Biochemist: The target is an HMA domain-containing protein from Linum: MTLQKRIVFKLHFNCEKSQSKALQIAAGTEGVNFVGLEGECKEYLVVVGDRVNPEKLTINLRKKLKMVELLSVDTEDSD

The starting antibody Fv, numbered sequentially along each chain, is: VH: QVQLQQSDAELVKPGASVKISCKASGYTSPSLRIHWAKQKPEQGLEWIGYIDIYSGSTKYNEKFKGKATLTADKSSSTAYMQLNSLTSEDSAVYFCKRFYPIHWGQGTTLTVSS VL: DIQMTQSPASLSVSVGETVTITCRASENILRLLAWYQQKQGKSPQLLVYAASRLADGVPSRFSGSGSGTQYSLKINSLQSEDFGSYYCQHLYTGSTTFGGGTRLEIK

Predicted structure:
């Protein structure tokens, strides 16, 4: 049984450089299966992964990016 | 600009079933998770469950398993909630809502009357 | 499932007073908490997200605070349009729940 977490962040400084860096950091995180940008202005970073730690990912994002905010964490079955 | 438009109020008899819709518009993302909540007159909000319109993935509050069934039509970006075996306890306003950004539908009033 | 305990259930106050509403979660929710205002016959409206960030257009007399399991909504210098019902909701885990609500009434 694979239990995936869906984690959503808001990127307050939402430029192409910040978007690219957010995707890089999230994709490099252990357990991550999907990263993407959502929202009308691509201001939401969506991360889906197995056993991903939302607090650690938040800390890592904030090391490289200004004003990243954790918005939600969900558990999702993947089939 | 995401908007959530719900279907019109319903008046139904006990024992019947009803299907309430929630159409999302202005959406450009590949994922759309729609949550549902119930509010009886002058009472609080209860979470029913969610459906992801694109994957079909659902999750239910245990209290509502067997009462509510969540489905979706991906091509029209519409979520549906069917309520079965209706009783007067099901009379309420039902809201659909999205988590990010947080948006609420306008609500659908269900009246179950003999 | 995470239980949200909101207090008080109702409050009768005068315009100009300061009000604090609290929500306690049964476990750490990582500040993933929203506050809503609901007027009679209307949908809930977002006031605060991420525990302390004001939604667009919300007056600065509203403020949210808290971390871990304890969260508060404060309304300074109450205005007549602030009367209504208030709810918290956690956005941590898929089985999200609401606080029981607070009805704020004119004294």
């Amino acid at each position: 049984m694979t239990l995936q977490k869906r984690i959503v962040f808001k990127l307050h400084f939402n430029c192409e450089k910040s978007q690219s860096k957010a995707l890089q950091i999230a994709a490099g995180t252990e357990g991550v299966n999907f990263v993407g940008l959502e929202g009308e202005c691509k201001e939401y970073l969506v991360v889906v992964g197995d056993r991903v730690n939302p607090e650690k990912l938040t800390i890592n994002l904030r090391k490289k990016l200004k004003m990243v905010e954790l918005l939600s964490v969900d558990t999702e079955d993947s089939d | 600009q995401v908007q959530l438009q719900q279907s019109d109020a319903e008046l139904v008899k006990p024992g019947a079933s009803v299907k309430i819709s929630c159409k999302a518009s202005g959406y450009t993302s590949p994922s759309l998770r729609i949550h549902w909540a119930k509010q009886k007159p002058e009472q609080g909000l209860e979470w029913i469950g969610y459906i992801d319109i694109y994957s079909g993935s659902t999750k239910y509050n245990e209290k509502f398993k067997g009462k509510a069934t969540l489905t979706a039509d991906k091509s029209s970006s519409t979520a549906y909630m069917q309520l079965n075996s209706l009783t007067s306890e099901d009379s309420a306003v039902y809201f659909c809502k999205r988590f990010y950004p947080i948006h609420w539908g306008q609500g659908t009033t269900l009246t179950v009357s003999s | 499932d995470i239980q949200m305990t909101q207090s008080p259930a109702s409050l009768s106050v005068s315009v100009g007073e300061t009000v604090t509403i609290t929500c306690r979660a049964s476990e750490n929710i990582l500040r993933l908490l929203a506050w809503y205002q609901q007027k009679q016959g209307k949908s809930p409206q977002l006031l605060v997200y991420a525990a302390s960030r004001l939604a667009d257009g919300v007056p600065s007399r509203f403020s949210g605070s808290g971390s871990g399991t304890q969260y508060s909504l404060k309304i300074n210098s109450l205005q007549s349009e602030d009367f209504g019902s208030y709810y918290c909701q956690h956005l941590y885990t898929g089985s999200t729940t609401f606080g029981g609500g607070t009805r704020l009434e004119i004294k």

Structural biologist: All structures and binding effects here are model predictions, not experimental findings.

Biochemist: What does VL Tyr49Gly do?

Structural biologist: It underperforms the starting design in silico. This framework tyrosine rests against target Leu71, and the variant has no reliable pose. Glycine probably removes a useful packing surface.

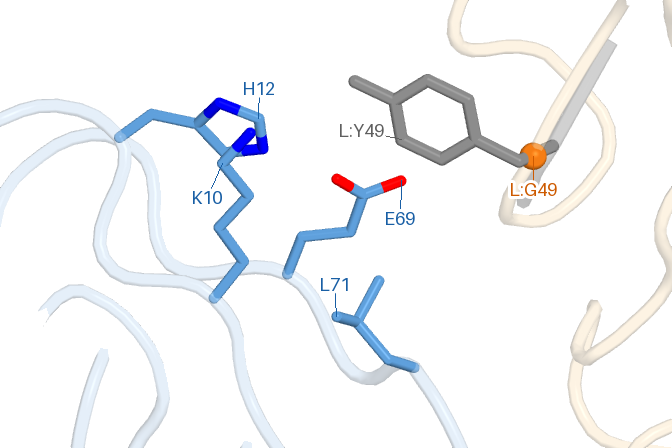
VL Tyr49Gly near target Lys10, His12, Glu69 and Leu71, with the old side chain gray, the new one orange and target residues blue. These views use one predicted model apiece and draw its polar contacts as dashes; the discussion ignores those that don't recur across predictions.

Biochemist: And VL Ala50Tyr/Gly94Asn?

Structural biologist: That scores far below the starting design. Ala50 in CDR-L2 sits against target Glu69, while the backbone of Gly94 in CDR-L3 hydrogen-bonds to target Asp74. The variant cannot be placed with confidence. Either larger residue might crowd the interface.

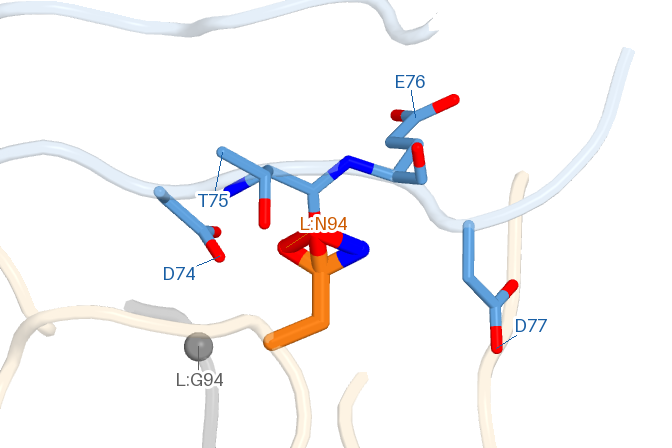
VL Gly94Asn beside target Asp74, Thr75, Glu76 and Asp77.

Biochemist: What about VL Leu32Ala/Arg53Ile?

Structural biologist: Predicted binding is stronger, making this the working design. In CDR-L1, Leu32 lies across target residues 70–73, which alanine at most grazes. In CDR-L2, Ile53 still touches target Glu69 but loses arginine's salt bridge. Meanwhile, VL Leu30 gains target Pro54 and Leu70, and VL Tyr49 hydrogen-bonds to target Lys10. Less bulk may let VL settle closer, though neither substitution is isolated.

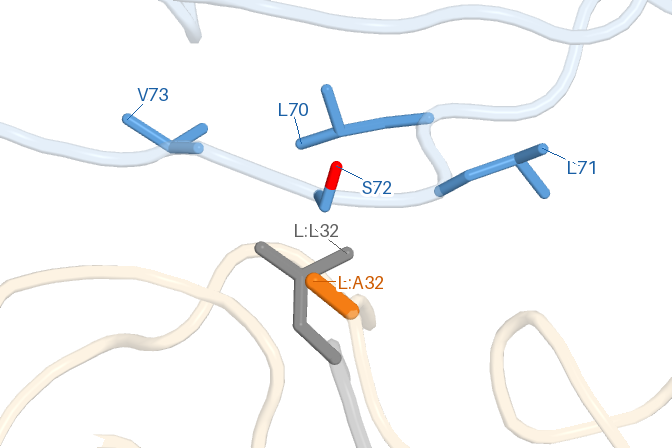
VL Leu32Ala with target Leu70, Leu71, Ser72 and Val73.

Biochemist: How does VH Pro30Met with VL Leu91Arg fare?

Structural biologist: The pair is predicted to destabilize the complex. Arg91 in CDR-L3 keeps leucine's contacts and adds a salt bridge to target Asp74. However, Met30 in CDR-H1 loses proline's light touch on target Glu38, VH Ser29 and Tyr100 lose their hydrogen bonds to that glutamate, and VH Pro101 leaves target Tyr44. These losses may outweigh the new bridge.

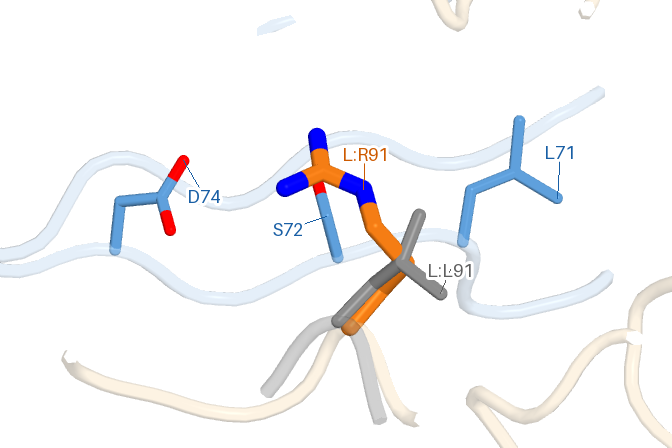
VL Leu91Arg with target Leu71, Ser72 and Asp74.

Biochemist: Does VH Pro101Met change anything?

Structural biologist: It falls far below the working design in predicted binding. This CDR-H3 proline nestles against target Tyr44, and methionine yields no trustworthy pose. Proline's rigidity may help shape the loop.

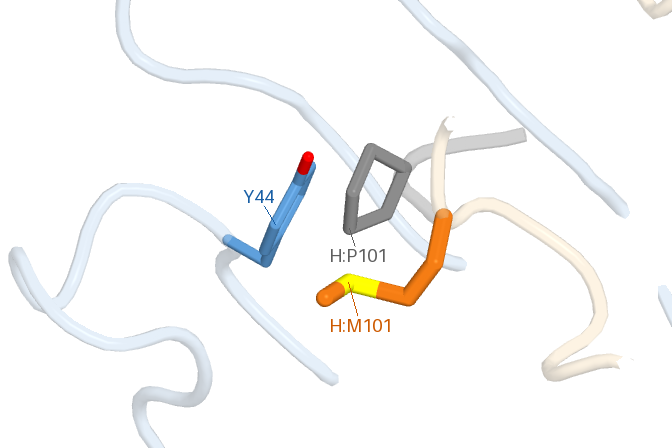
VH Pro101Met beside target Tyr44.

Biochemist: What happens with VL Tyr92Met?

Structural biologist: Predicted binding is much weaker. The CDR-L3 tyrosine covers target Val73, and with methionine the binding arrangement becomes uncertain. A flexible hydrophobic chain seems a poor substitute for the flat ring.

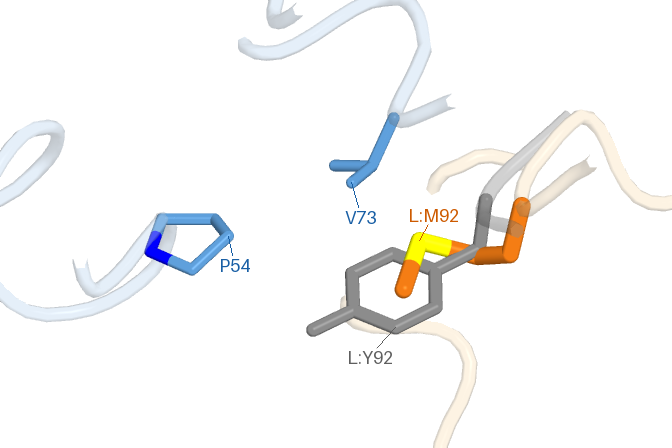
VL Tyr92Met near target Pro54 and Val73.

Biochemist: And VL Tyr92Asn?

Structural biologist: It scores below the working design. Asparagine still touches target Val73 and adds a hydrogen bond to its backbone. Yet VH Tyr100 loses its bond to target Glu38, and VL Ala50 leaves target Glu69. The extra bond apparently cannot replace the ring.

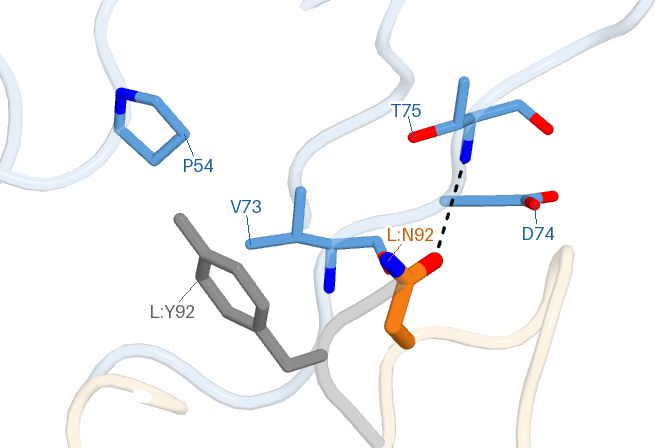
VL Tyr92Asn with target Pro54, Val73, Asp74 and Thr75.

Biochemist: What of VH Tyr100Met with VL Ile53Arg?

Structural biologist: This variant outperforms the working design in silico and replaces it. In CDR-H3, Tyr100 hydrogen-bonds to target Arg6 and Glu38 and lies against Val8 and Tyr44. Methionine gives up those bonds but fits among target Val8, Glu38, Tyr44 and Val46, a largely hydrophobic patch. The restored Arg53 regains its salt bridge to target Glu69 and reaches His12. VH Tyr27 also engages target Gly39 and Glu40, while VH Pro101 leaves Tyr44. Either substitution could supply the gain.

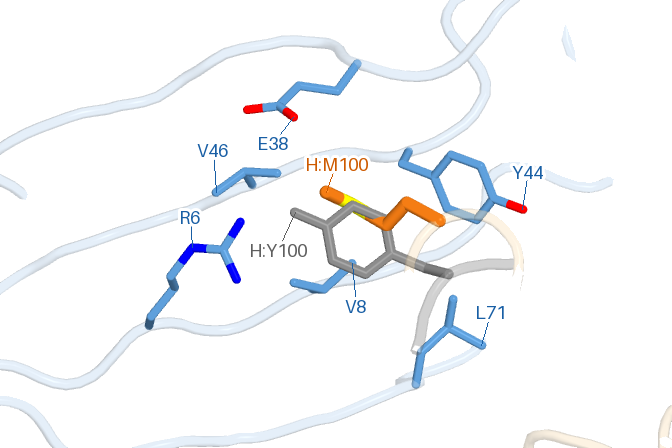
VH Tyr100Met among target Arg6, Val8, Glu38, Tyr44, Val46 and Leu71.

Biochemist: How about VH Ser31Gly?

Structural biologist: Predicted binding is essentially unchanged, so serine stays. This CDR-H1 residue hydrogen-bonds to target Arg6 and Glu38, whereas glycine bonds only to Arg6, through its backbone. The hydroxyl appears dispensable.

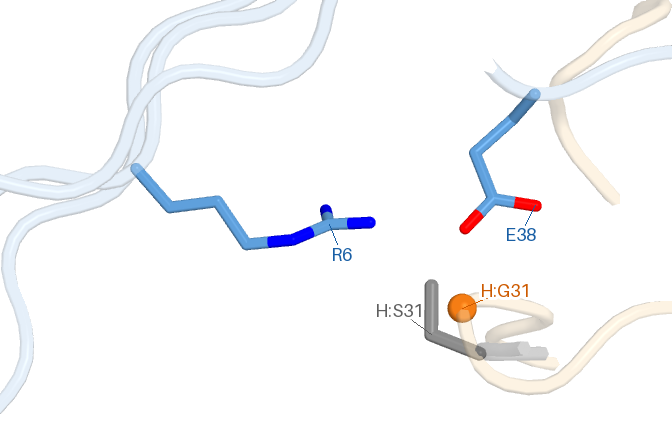
VH Ser31Gly with target Arg6 and Glu38.

Biochemist: And VH Arg33Tyr with VL Tyr92Asp?

Structural biologist: It underperforms badly in silico. Arg33 in CDR-H1 forms salt bridges with target Asp74 and Glu76, and Tyr92 covers target Val73. The variant docks differently, with Tyr33 brushing target Leu37 and Lys42 and Asp92 hydrogen-bonding to target Ser20. Removing a positive charge and adding a negative one may disfavor the original acidic site, as may losing the ring at 92.

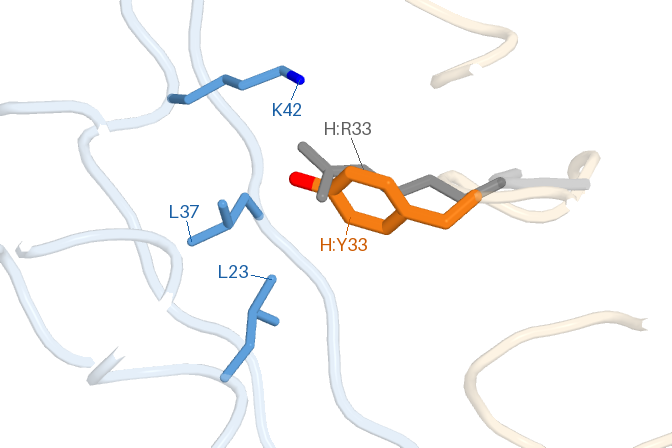
VH Arg33Tyr near target Leu23, Leu37 and Lys42, with the old binder overlaid on the new pose.

Biochemist: What does VH Phe99Asp do?

Structural biologist: It is predicted to stabilize the complex and becomes the working design. The CDR-H3 phenylalanine touches target Val8, Leu71 and Ser72, while aspartate makes no lasting target contact. The backbone of VH Ser31 gains a hydrogen bond to target Glu38. Removing the ring might ease crowding, but the contacts do not fully explain the result.

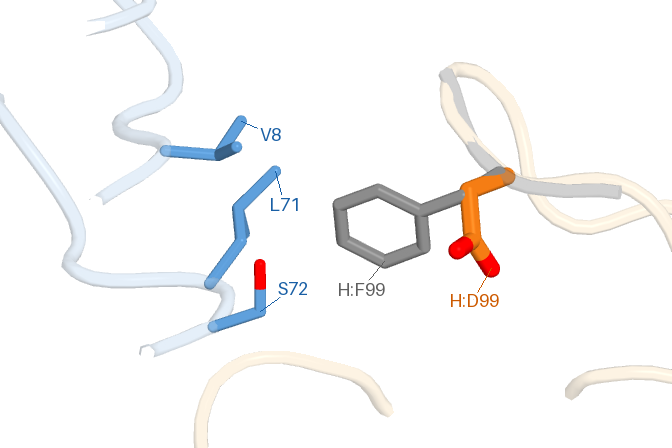
VH Phe99Asp near target Val8, Leu71 and Ser72.

Biochemist: How does VL Leu91Phe compare?

Structural biologist: It scores above the working design and is carried forward. Both residues lie against target Ser72 and form a backbone-to-backbone hydrogen bond with Val73. A ring may fill the space better, though the contacts show no difference.

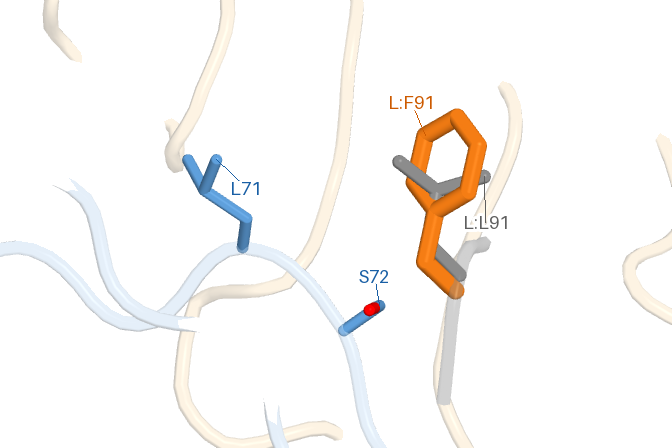
VL Leu91Phe beside target Leu71 and Ser72.

Biochemist: And VL Tyr92Gly?

Structural biologist: Predicted binding weakens. Glycine hardly reaches target Val73, which tyrosine covers. Together with the methionine and asparagine variants, this suggests that the aromatic side chain matters.

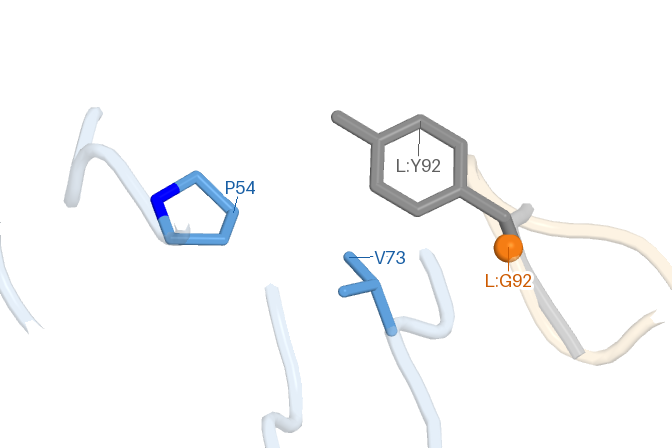
VL Tyr92Gly near target Pro54 and Val73.

Biochemist: What about VH Arg33Tyr alone?

Structural biologist: It scores about level with the working design, which keeps arginine. Tyrosine loses the salt bridges to target Asp74 and Glu76 but still touches Arg6, without placing two positive charges together. VL Gly94 also gains a backbone bond to target Val73. These effects may cancel. That points toward VL Tyr92Asp as the problem in the earlier pair, although the working design has since changed.

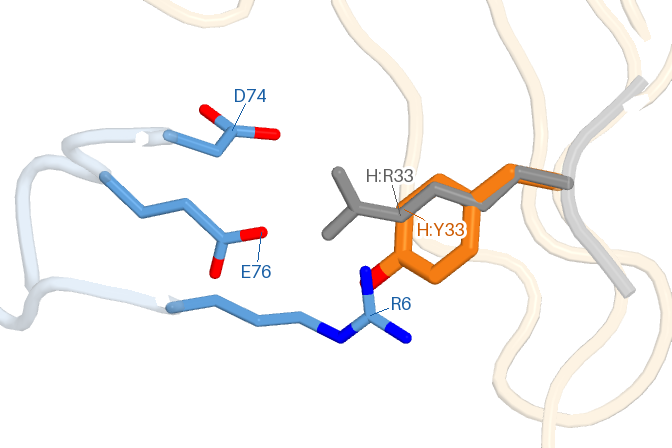
VH Arg33Tyr with target Arg6, Asp74 and Glu76.

Biochemist: And VL Phe91His?

Structural biologist: The two perform similarly in silico, so phenylalanine stays. Histidine preserves the packing against target Ser72 and the backbone bond to Val73. Ring shape may matter more here than hydrophobicity.

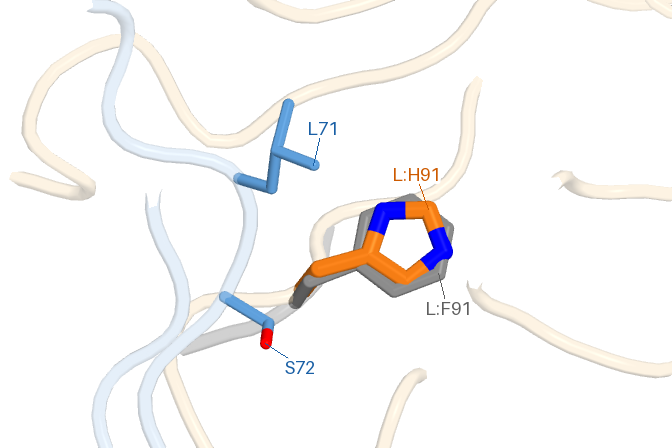
VL Phe91His beside target Leu71 and Ser72.

Biochemist: Which design is best overall?

Structural biologist: The one carrying VH Phe99Asp/Tyr100Met and VL Leu32Ala/Leu91Phe, with VL Arg53 restored. It scores far above the start, and its interface is confidently predicted.

Its sequence is: VH: QVQLQQSDAELVKPGASVKISCKASGYTSPSLRIHWAKQKPEQGLEWIGYIDIYSGSTKYNEKFKGKATLTADKSSSTAYMQLNSLTSEDSAVYFCKRDMPIHWGQGTTLTVSS VL: DIQMTQSPASLSVSVGETVTITCRASENILRALAWYQQKQGKSPQLLVYAASRLADGVPSRFSGSGSGTQYSLKINSLQSEDFGSYYCQHFYTGSTTFGGGTRLEIK

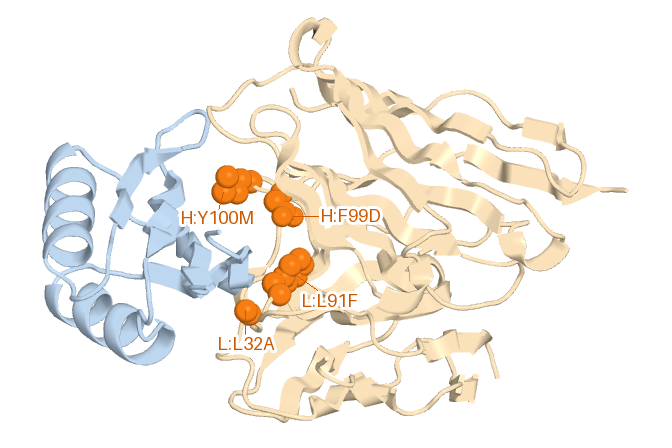
The final complex, with the target pale blue, the binder pale orange and side chains that differ from the start shown as orange spheres.

Biochemist: What does this target want from a binder?

Structural biologist: The predictions favor a close fit along the target strand from Glu69 to Glu76. VL residues 91 and 93 bond to the backbone of target Val73, with a ring preferred at 91 and tyrosine at 92. VL Tyr49 covers target Lys10, His12 and Leu71, VL Arg53 pairs with Glu69, and VL Leu30 reaches the helix at Pro54 and Glu55.

On the VH side, Met100 occupies the patch around target Val8 and Tyr44, while CDR-H1 supplies hydrogen bonds around Glu38. Alanine at VL 32 and methionine at VH 100 appear suitable, though each arrives with a second substitution. Aspartate is favored over phenylalanine at VH 99, and VH 31 and 33 tolerate the changes tried singly.

The predictions argue against stripping the rings from VL Tyr49 or Tyr92, replacing VH Pro101 with methionine, or enlarging VL Ala50 and Gly94 together. An added salt bridge or hydrogen bond need not help when contacts elsewhere are lost.